Substitutions in a nanobody against a DUF1828 protein

The target was the DUF1828 domain-containing protein from Lentilactobacillus kisonensis: MINPLNNVFNKLKVNSVKSTYHFEMPDNAKIIIVTPFVDPFGDGITLSMIEKEGAFTVSDDGYTLWNLRTRIINGDNEAKYNRLLAAIGNHNQVNLTSHIGLSKSGGEDEIPQLINTVTQTIIEINTMAYWLNSQ

The starting nanobody, numbered sequentially, was: DVQLQESGGGSVQAGGSLTLSCTASGLTRYIRRTGWYRQAPGKERELIATIGRGGRTDYKDSVQGRFIITRDNTGDNTKSTVTLQMNRLKPEDTAVYYCNTRVAGEFEGTWGQGTRVTVSS

All structures and outcomes here were computed, and none was checked by experiment.

The first design changed the binder's G to K at position 52 in CDR2 and G to L at position 105 in CDR3. G52 had no steady partner, while the G105 backbone hydrogen-bonded to target D61. Predicted affinity was far lower, and no reliable binding pose emerged. Either larger side chain may have lacked room.

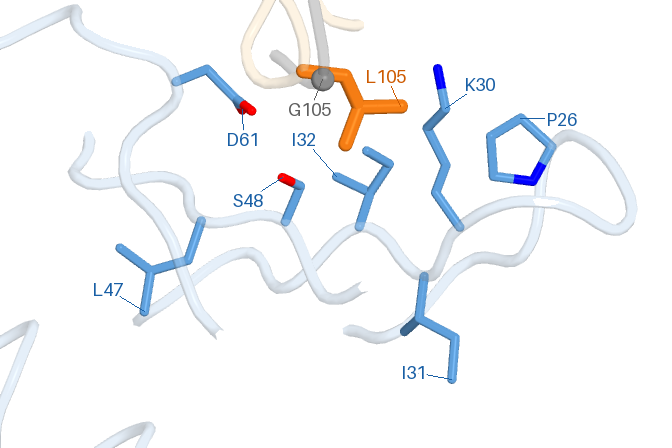
G to L at position 105, overlaid on the earlier pose, with the old residue gray, the new orange, and target residues including K30, I32 and D61 blue. Here and below, any dashes link polar atoms that lie close in one sampled model; the text counts only contacts that most of the models share.

Next came D to R at position 58 and A to P at position 104. D58 had formed a salt bridge with target R71, and A104 had rested on target I32 and T46. The ranking was essentially unchanged, so neither substitution was kept. Proline retained alanine's partners, R58 lay against R71, and binder R33 gained a hydrogen bond to target N67, perhaps offsetting the lost bridge.

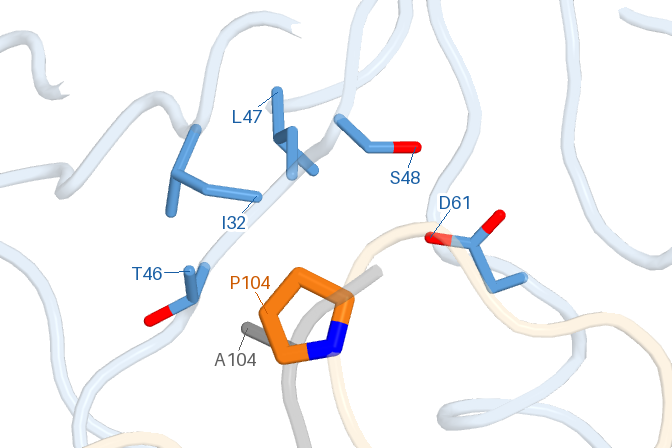
A to P at position 104, beside target I32 and T46.

Another design combined R to D at position 33, G to N at position 105 and F to S at position 107. R33, in CDR1, had paired with target D43 and touched Y63 and W66; G105 had bonded to target D61; F107 had covered target D61, G62, H99 and I100. It ranked far lower. No convincing complex formed, possibly because the new aspartate repelled D43.

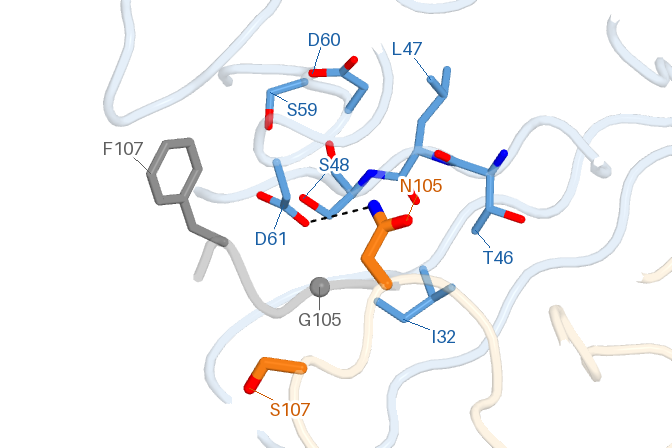
G to N at position 105 and F to S at position 107, near target S59 and D61.

Then came T to W at position 50, a CDR2 site without steady target contact. Predicted affinity stayed about level, and the starting nanobody remained the current lead. Tryptophan reached target R71, but contacts elsewhere with target P26 and I32 were lost. Bulk seemed tolerated here, without net benefit.

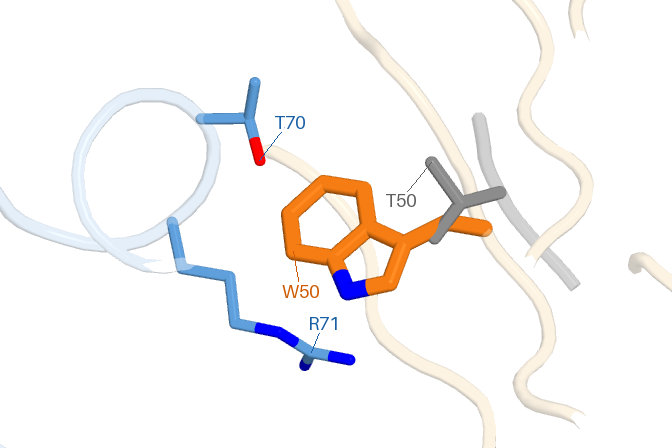
T to W at position 50, beside target T70 and R71.

The following design made R to Y at position 32, R to L at position 56 and F to I at position 107. R32 had bonded to the target's T46 backbone and touched Y63, R56 had touched target F41, and F107 had occupied the target patch around D61 and I100. It underperformed badly in silico, with no dependable pose. Trading two arginines for uncharged residues may have suited this acid-bearing surface poorly.

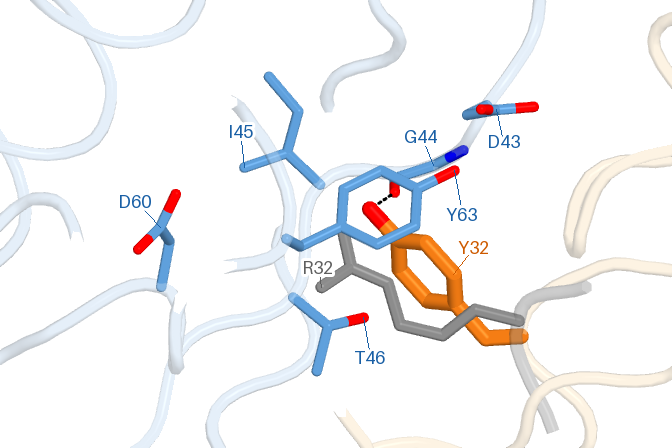
R to Y at position 32, near target D43, T46 and Y63.

R to Y at position 32 was also tried with R to Y at position 53 and R to K at position 56. R32 had met target T46 and Y63, R56 had met target F41, and R53 had no consistent partner. The design ranked far lower and could not be placed reliably. The shared Y32 was a reasonable suspect, although it was never tested alone.

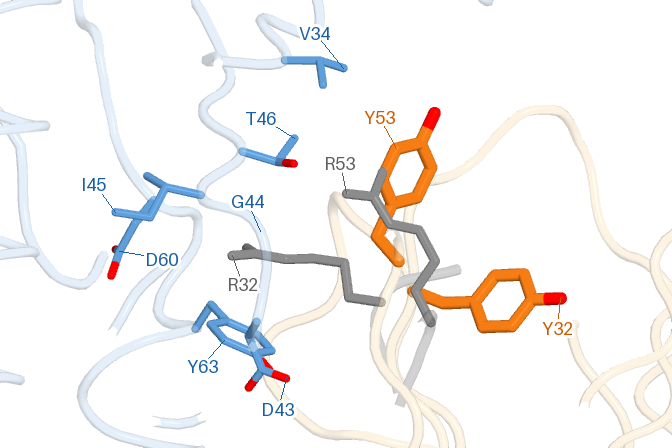
R to Y at positions 32 and 53, near target D43, T46 and Y63.

Three aromatic substitutions followed: R to F at positions 56 and 102, and F to Y at position 107. On the target, R56 had contacted F41, R102 had contacted Y63 and W66, and F107 the D61 patch. The modelled interface deteriorated. F56 shifted to target G42 and F102 added target D61 and G62, but Y107 lost G62 and binder A104 left target T46. The extra packing may not have repaid the loss of two positive charges.

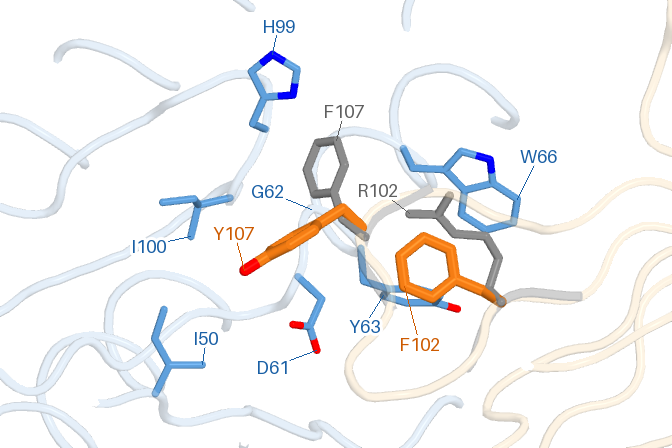
F to Y at position 107 and R to F at position 102, near target D61, Y63, W66 and I100.

The next design changed only Y to E at position 30 in CDR1. The tyrosine had hydrogen-bonded to target E24 and leaned on target I32. Predicted affinity was much lower, and no trustworthy pose remained. Glutamate probably cost both the ring's packing and its hydrogen bond, while setting one acid beside another.

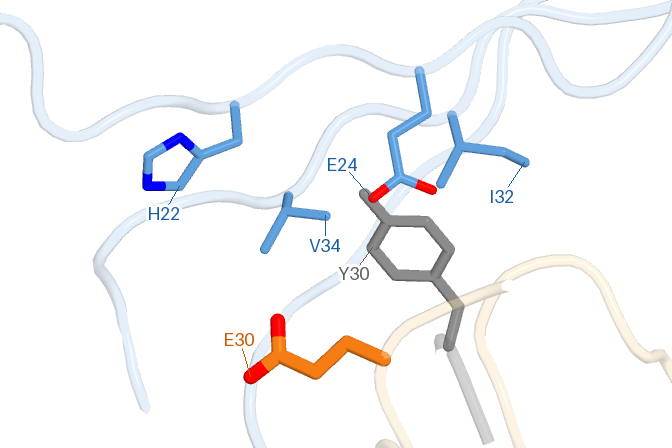
Y to E at position 30, beside target E24 and I32.

Still on the starting sequence, G to S at position 52 was paired with R to K at position 56. Glycine had lacked a stable contact, and arginine had lain on target F41. This design ranked higher and became the current lead. S52 touched target G42, K56 bonded to the target's P40 backbone, and binder R33 gained bonds to target Y63 and N67. The pair apparently fitted this target loop better, though neither could be credited separately.

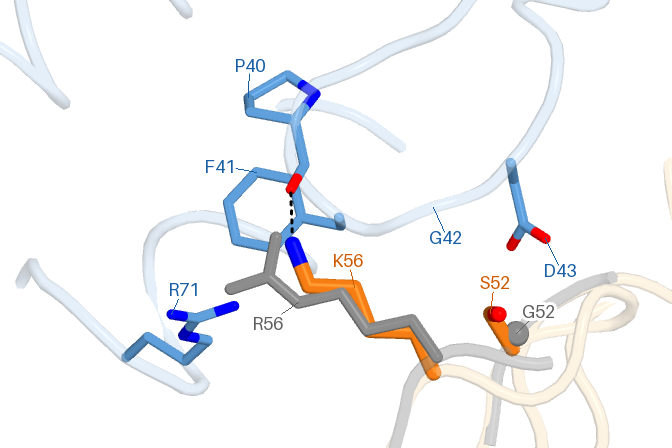
R to K at position 56 and G to S at position 52, near target P40, F41 and G42.

Onto that went S to E at position 52, R to D at position 102 and F to Y at position 107. The old residues had touched, respectively, the target's G42, its Y63 and W66, and its D61 patch. The result ranked far lower, with no credible docking arrangement. Two added acids may have been repelled by target D43 and D61.

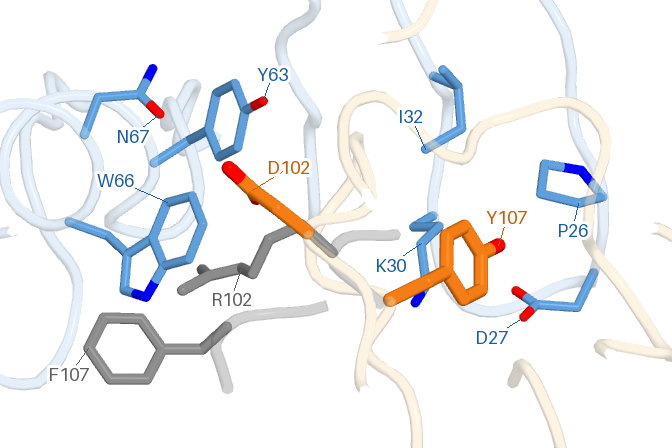
F to Y at position 107 and R to D at position 102, overlaid on the earlier pose, with target K30, Y63 and W66.

Another combination was R to H at position 53, R to T at position 102 and G to D at position 105. In the current lead, R53's backbone bonded to target D43, R102 lay on target Y63 and W66, and G105's backbone bonded to target K30 and D61. The modelled interface deteriorated sharply. T102 kept both partners and D105 formed a salt bridge with K30, but H53 disengaged and binder Y30 lost target E24. The new bridge seemingly could not replace the lost hydrogen bonds.

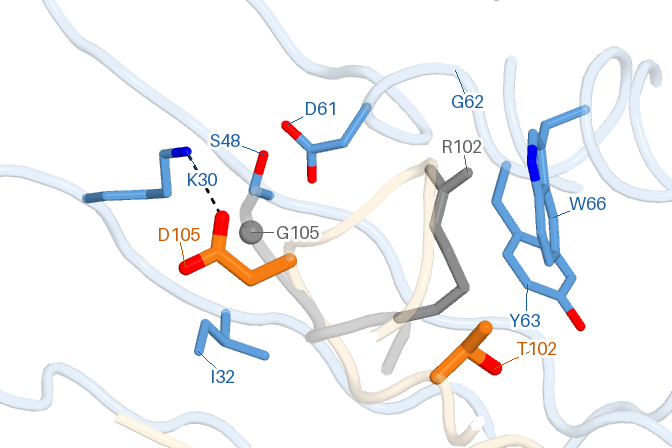
G to D at position 105 and R to T at position 102, near target K30, Y63 and W66.

CDR1 then received Y to G at position 30, R to L at position 32 and R to Y at position 33. On the target, Y30 had engaged E24, P26 and I32, R32 had touched Y63, and R33 had bonded to D43, Y63, N67 and T70. Predicted affinity fell steeply. The binder found no reliable position, plausibly because so many polar contacts were disturbed together.

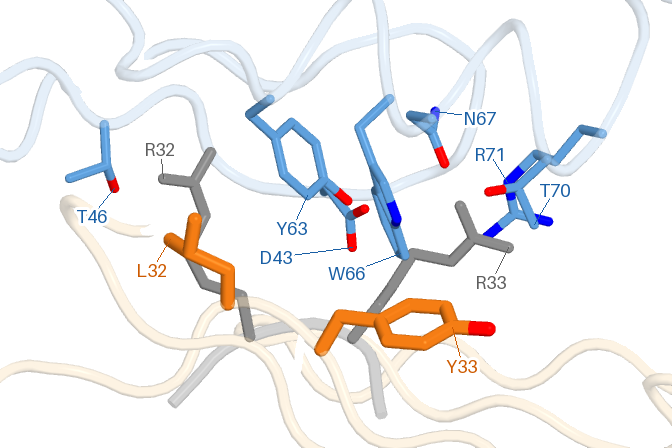
R to Y at position 33 and R to L at position 32, near target D43, Y63 and N67.

The next design paired S to G at position 52 with F to Y at position 107. Serine had touched target G42, and phenylalanine the target's D61 patch. It underperformed the current lead in silico. Tyrosine kept the same partners, but the G42 contact vanished and binder R33 lost its bonds to target Y63 and N67. That suggested serine mattered, although tyrosine might also have carried a cost.

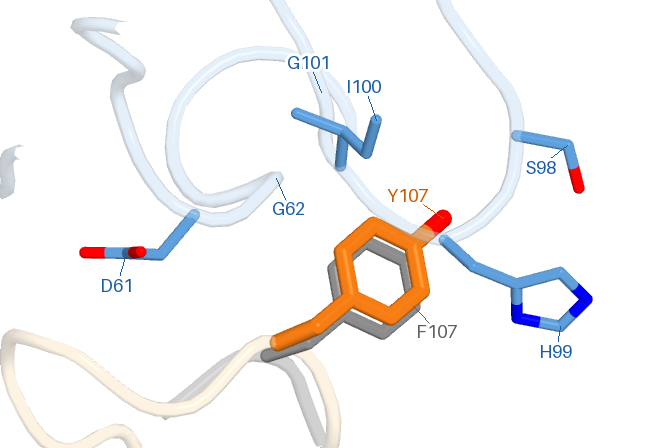
F to Y at position 107, beside target D61, H99 and I100.

A single substitution followed, G to D at position 109, where CDR3 had made no lasting contact. Predicted affinity was higher, and this became the current lead. Aspartate lay against target W66 and hydrogen-bonded to it, while binder T50 gained a bond to target R71. The carboxylate probably offered a good acceptor for the tryptophan's ring NH.

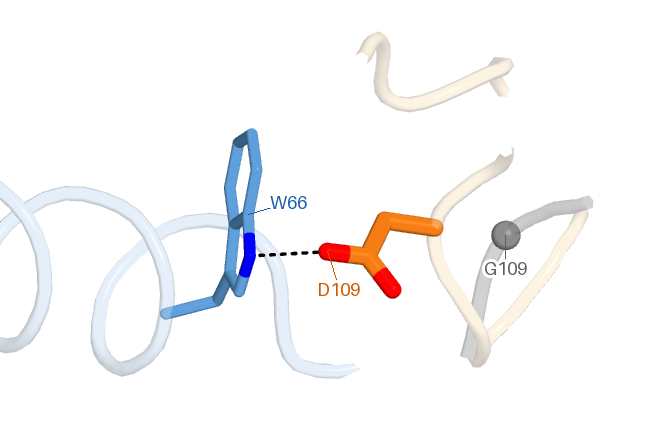
G to D at position 109, beside target W66.

To this were added R to S at position 53, E to S at position 106 and F to R at position 107. R53 by then had no steady partner, E106 only grazed target D61, and F107 covered the D61 patch. The modelled interface improved, and all three were kept. S53 bonded to target G42, D43 and G44, R107 formed a salt bridge with D61 while still touching target I100, and S106 remained marginal. Better charge matching and a closer loop fit could both have contributed.

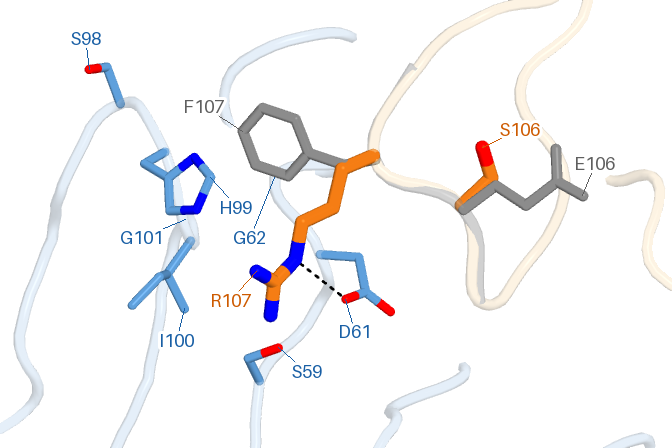
F to R at position 107 and E to S at position 106, near target D61, H99 and I100.

That design was the best overall, with a predicted affinity far above the start and a confidently modelled interface: DVQLQESGGGSVQAGGSLTLSCTASGLTRYIRRTGWYRQAPGKERELIATISSGGKTDYKDSVQGRFIITRDNTGDNTKSTVTLQMNRLKPEDTAVYYCNTRVAGSREDTWGQGTRVTVSS

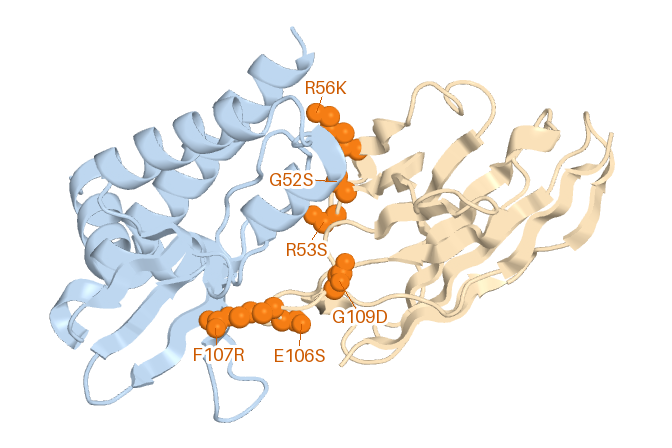
The whole final complex, with the target pale blue, the binder pale orange and side chains that differ from the start as orange spheres.

Taken together, the predictions favored a binder with tyrosine at position 30 against target E24 and I32, and arginines at positions 32, 33 and 102 around target D43, Y63 and W66. They favored small polar residues at 52 and 53 and lysine at 56, bonding to the target loop from P40 to G44, along with arginine at 107 facing target D61 and aspartate at 109 facing target W66. Of these preferences, only those at 30 and 109 rested on single substitutions.

The predictions argued against glutamate at binder position 30 and, less certainly because the changes came in groups, against acids at 33, 52 or 102, bulky hydrophobic residues at 32, and replacing glycine at 105.